Mutating a minibinder against a DJ-1/PfpI domain-containing protein

Target, a DJ-1/PfpI domain-containing protein from Coriobacteriia (possibly one domain of it): MENENKERAENMTDTSTNNVEPKGTVVAYLPERFADWEAGLACAELNRPHTGYQVRTMSADGAPRHSIGGLTVTPDLAAGALPDDTRLLILVGGESWPGTSNDAVLPLIDECVARGVPVAALCGACTFLANHGYLDECDHTANARYELDQLAPAYRGHEHFHCVPAIDGGAFITATGAASVEFALLVMARLGVEPWGGPDVWSGAFKRGLFVEE

Starting binder, 91 residues: GKALTAGQMADVQQQIAVVSMKLYELEKDKNAYVKQFEEDVANNSSGKSLEELDAELAARAKVFFQKKYGYIDQIMALEKELRALQAEYDA

The target site comprised helical Y146, E147, D149, Q150 and L151, strand residue H66, and loop residues E32, R33, E95, S96 and P98. Binder F37, L57 and F65 initially lay against Y146, and binder E27, K30, E79 and R83 formed salt bridges with the charged loops. All structures and binding effects here were computed, not measured. Each step mutated the baseline, the best design up to that point.

Step 1 tried K62R and E79S in helix 2; predicted binding held about steady. R62 leaned on target Q150, which lysine had only grazed. S79 gave up a salt bridge to target R33 but also escaped the like charge of E32, so these effects may have cancelled. Neither mutation was kept.

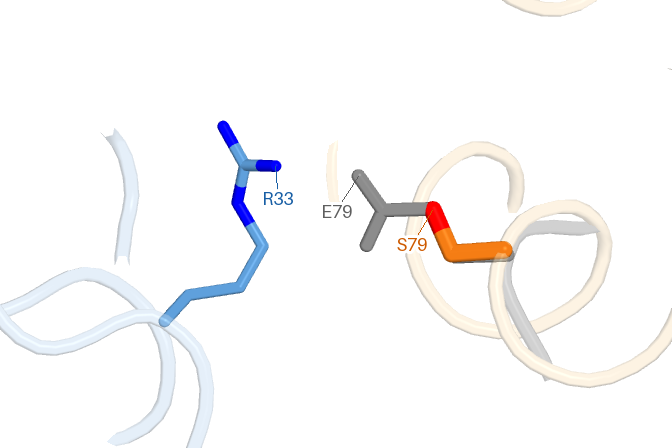
E79S beside target R33, with the old side chain gray, the new one orange and target residues blue. Throughout, dashed lines are the polar contacts of just the one model drawn; the description keeps to bonds found in a majority of the models.

With K62Q alone, in step 2, the complex was predicted to form about as readily. Glutamine brushed target Q150 just as lysine had, suggesting that the charge mattered little here. The baseline stood.

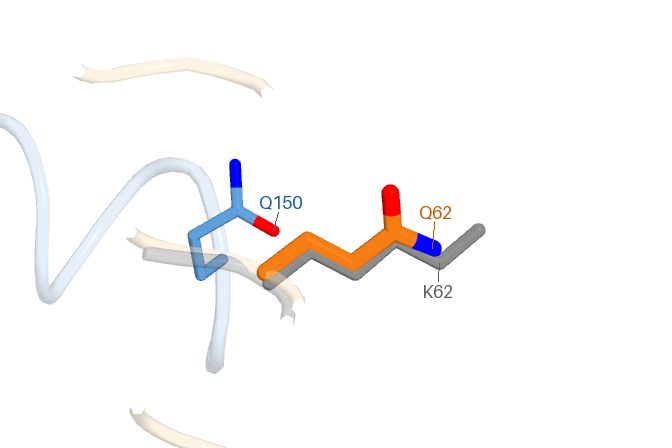
K62Q with target Q150.

In step 3, the S45D and Y71F variant's modelled grip was tighter than before. Loop residue D45 only skimmed target Y146, and F71 in helix 2 made no lasting contact. Nearby, however, binder S46 and K48 formed backbone-to-backbone hydrogen bonds with target R145 and Y146, and S49 settled against R145, while L57 left Y146. The loop's engagement may explain the gain, though neither mutation was isolated. Both entered the baseline.

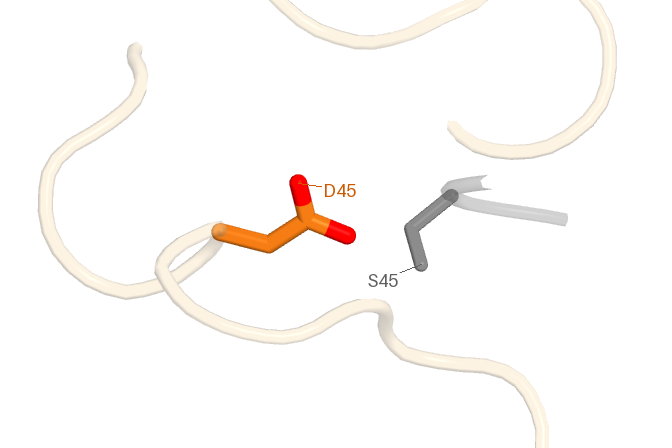
S45D, with the old binder laid onto the new pose and no target residue close enough to draw.

Step 4 tried N31F, N44T and S49T; binding dropped in the model. F31 in helix 1 found no partner. In the loop, T44 grazed target Y146 and T49 kept serine's contact with R145. Binder E27 lost its salt bridge to target R33, a possible cause that could not be traced to one mutation. All were discarded.

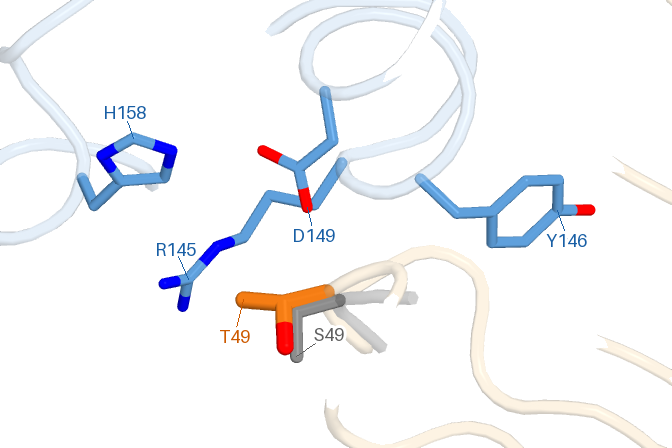
S49T with target R145, Y146, D149 and H158.

When the binder took L23R, K28R and A58Q in step 5, the complex was expected to form more readily. R23 in helix 1 came near the like charge of target R33, positions 28 and 58 had no steady contact before or after, and binder L50 slipped off Y146. The contacts did not explain the improvement. All three were carried forward.

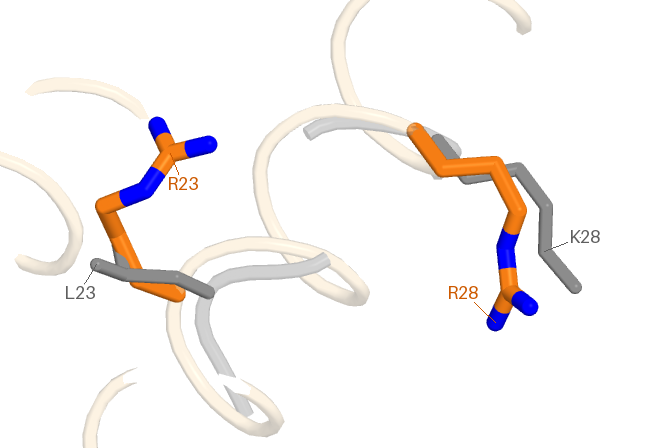
L23R and K28R, with no target residue close enough to draw.

The K30L variant of step 6 had a looser predicted grip. This helix 1 lysine had bridged to target E95 while sitting near the like charge of R33; leucine engaged neither. Giving up the salt bridge with nothing in return probably caused the drop, and K30 was retained.

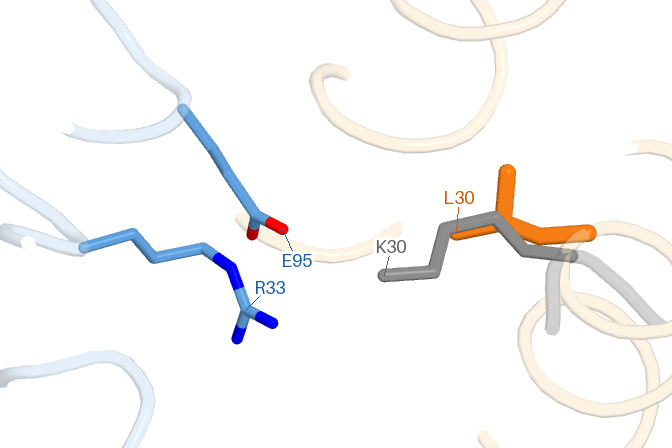
K30L with target R33 and E95.

Step 7 tried E27N, F65E and I72M; predicted binding fell sharply. The variant could not be placed reliably, so its contacts were unknown. Previously E27 had paired with target R33, I72 had rested on E95, and F65 had nestled among Y146, E147, Q150 and L151. Swapping that ring for a carboxylate beside E147 was a plausible culprit, though not isolated. The baseline stayed.

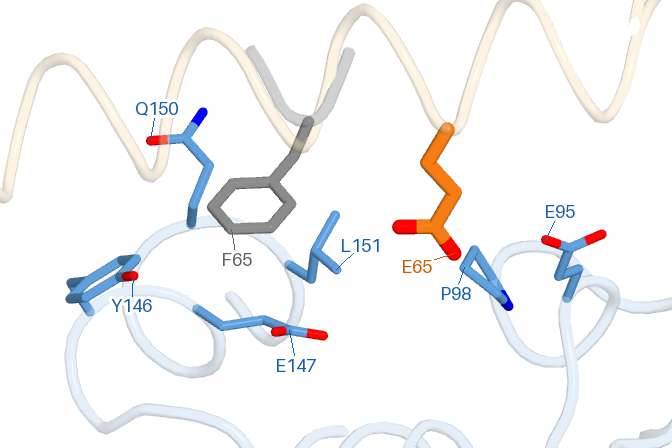
F65E laid onto the earlier pose, with target E95, P98, Y146, E147, Q150 and L151.

With G47M and M76W, in step 8, the complex was predicted to form far less readily. M47 lost glycine's light touches on target R145, F161 and C163, and the loop's backbone bonds to R145 and Y146 disappeared. In helix 2, W76 kept S96 but traded R33 for E32. The loop may have needed glycine's flexibility, or tryptophan may have been too bulky. New contacts from binder L57 and Q58 did not compensate, and both mutations were dropped.

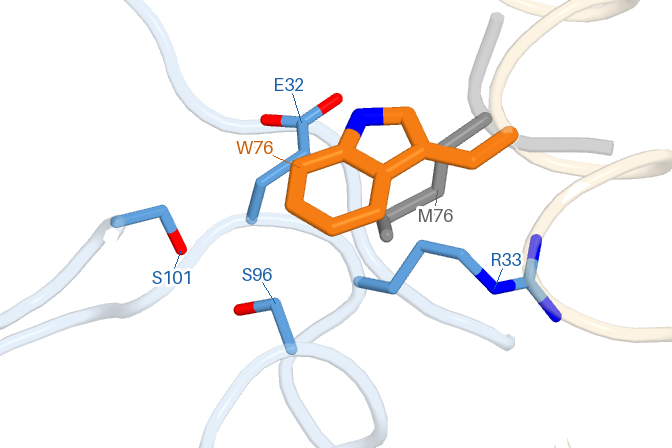
M76W with target E32, R33, S96 and S101.

In step 9, the K48Q, K62Q and I72K variant's computed grip was far looser, and no trustworthy pose emerged. K48 and K62 had made backbone hydrogen bonds with target Y146 and Q150, which glutamine could in principle preserve. Suspicion therefore fell on I72K: although target E95 is acidic, a flexible lysine may have been a poor substitute for isoleucine's nonpolar packing against it. None was kept.

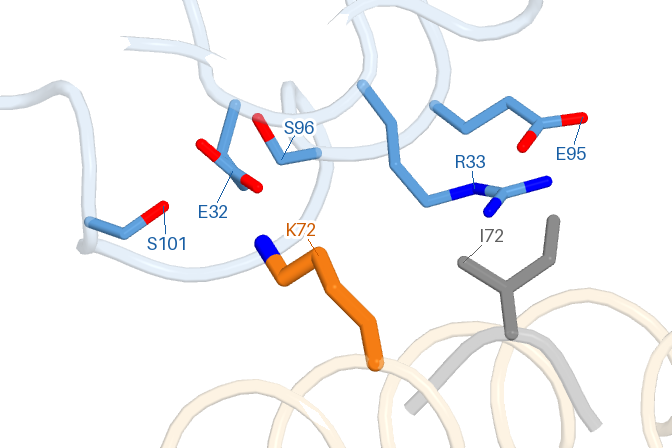
I72K laid onto the earlier pose, with target E32, R33, E95, S96 and S101.

Step 10 tried L50G, E79A and R83K in helix 2; binding dropped steeply, per the model. G50 lost leucine's packing and backbone bond with target D149, and A79 lost the bridge to R33. K83, though still positive, kept neither arginine's bridge to E32 nor its contact with H66. The pose moved and the loop's backbone bonds broke. Blame could not be apportioned, and the baseline stood.

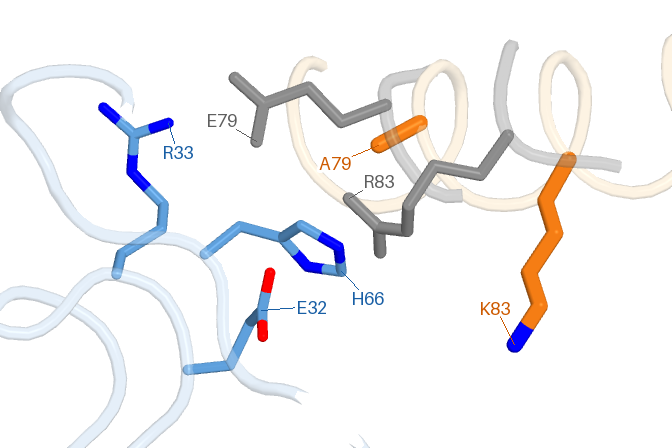
R83K and E79A with target E32, R33 and H66.

Given K30F in step 11, the binder was expected to form its complex more readily. The pose shifted, with F30 lying against target Y146. Binder R23 took over the salt bridge to E95, L57 returned to Y146, and Q58 hydrogen-bonded to Q150. Binder E27, F37 and S46 lost contacts with R33, Y146 and A144, respectively. Unlike leucine at this position, phenylalanine found a new partner, which apparently helped repay the loss of the lysine. K30F joined the baseline.

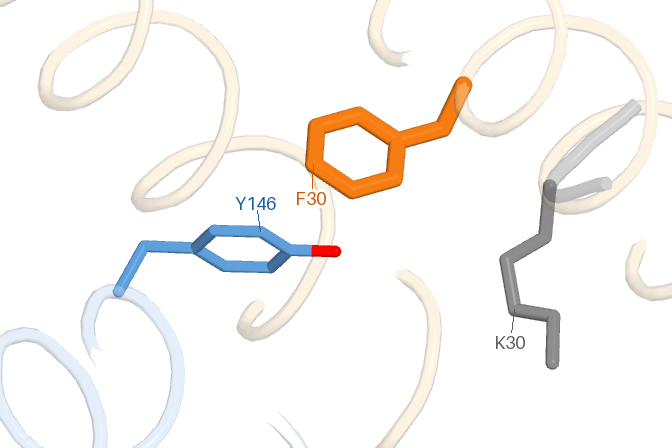
K30F with target Y146, the old binder laid onto the new pose.

The F30W, F65L and I72E variant of step 12 had a far looser predicted grip and no dependable pose. The mutations enlarged one ring touching target Y146, removed another, and put an acid where isoleucine had met acidic E95. Crowding, lost packing or repulsion could each have contributed. All were rejected.

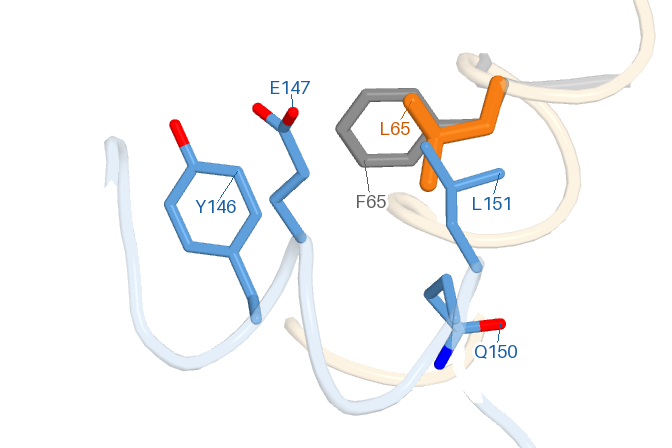
F65L laid onto the earlier pose, with target Y146, E147, Q150 and L151.

Step 13 tried L57V, K62E and I75L in helix 2; modelled binding fell heavily. The shorter V57 no longer reached target Y146, E62 still just brushed Q150, and L75 pressed more closely on R33. In the altered pose, binder Y69 gained L151, but F30 left Y146 and R23 lost its bridge to E95. Uncovering Y146 seemed a likely cost. The baseline was unchanged.

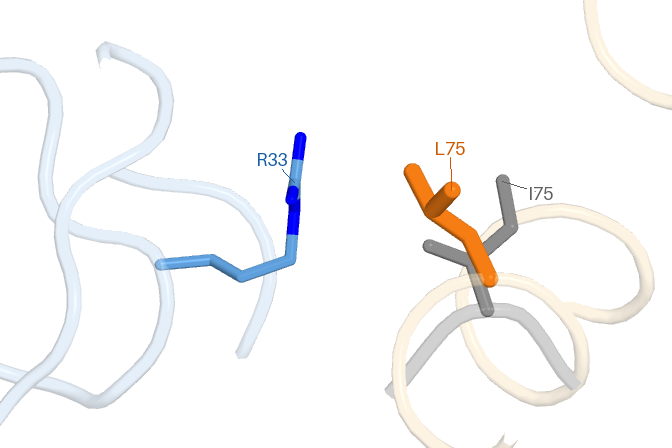
I75L with target R33.

With F30M, V34F and R83P, in step 14, the complex was predicted to form much less readily. M30 stayed on target Y146, joined by F34, where valine had made only light contact, and by A61. P83, however, lost E32 and H66, and proline tends to disrupt helices. That loss may have outweighed the added packing. None was carried forward.

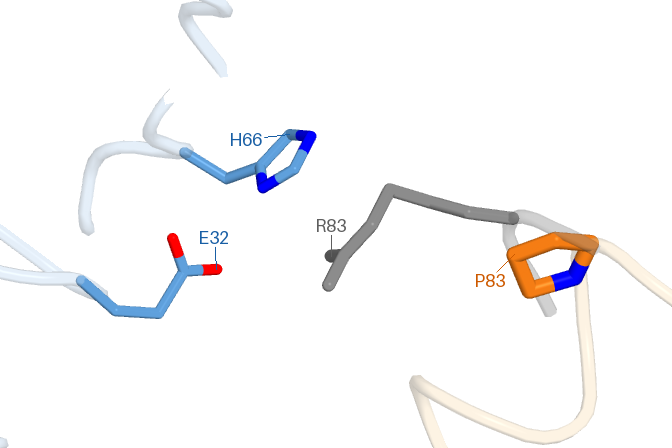
R83P with target E32 and H66.

In step 15, the Y69F variant's predicted grip was no tighter or looser than before. The helix 2 ring still rested on target E95 and P98 and now also reached L151, suggesting that the hydroxyl was dispensable. Y69 was retained.

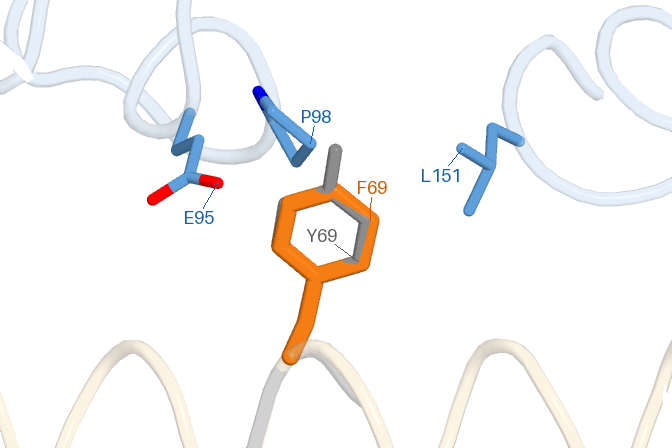
Y69F with target E95, P98 and L151.

Step 16 tried K62Y and I75Q; binding held roughly steady in the model. Like their predecessors, Y62 only skimmed target Q150 and Q75 only skimmed R33, as expected of peripheral positions. Binder Q58 added a backbone bond to Q150 and A61 met Y146, while Y69 exchanged E95 for L151. Neither mutation was kept.

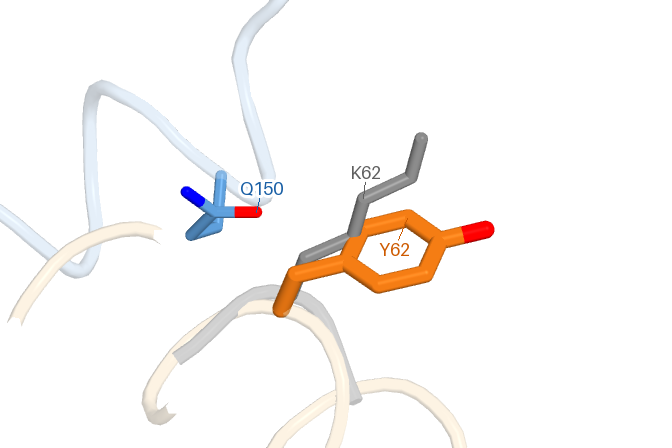
K62Y with target Q150.

The best design was the baseline from step 11, carrying L23R, K28R, K30F, S45D, A58Q and Y71F. Its predicted binding was far better than the start's, and its interface was modelled with confidence.

Final binder: GKALTAGQMADVQQQIAVVSMKRYELERDFNAYVKQFEEDVANNDSGKSLEELDAELQARAKVFFQKKYGFIDQIMALEKELRALQAEYDA

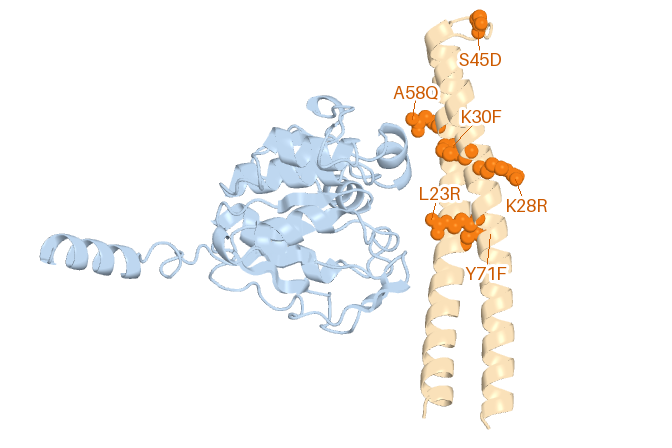
The whole final complex, target pale blue and binder pale orange, with side chains that differ from the start as orange spheres.

The predictions favored nonpolar cover for target Y146 from binder F30, L57 and F65, with F65 also spanning E147, Q150 and L151. Beside these, binder Q58 supplied hydrogen bonds to D149 and Q150. Along the target's loops, the favored binder had an aromatic ring at 69 against E95 and P98, isoleucine at 72 against E95, and methionine at 76 against R33 and S96. Its salt bridges ran from R23 to target E95, from E79 to R33, and from R83 to E32, with R83 also lying on H66. Binder position 62 tolerated varied side chains, and the bridge from 79 appeared expendable.

The predictions argued against leucine at binder position 30. Less certainly, since these mutations came in groups, they disfavored replacing F65, I72 or R83, shortening L50 or L57, and adding bulk at G47 or M76.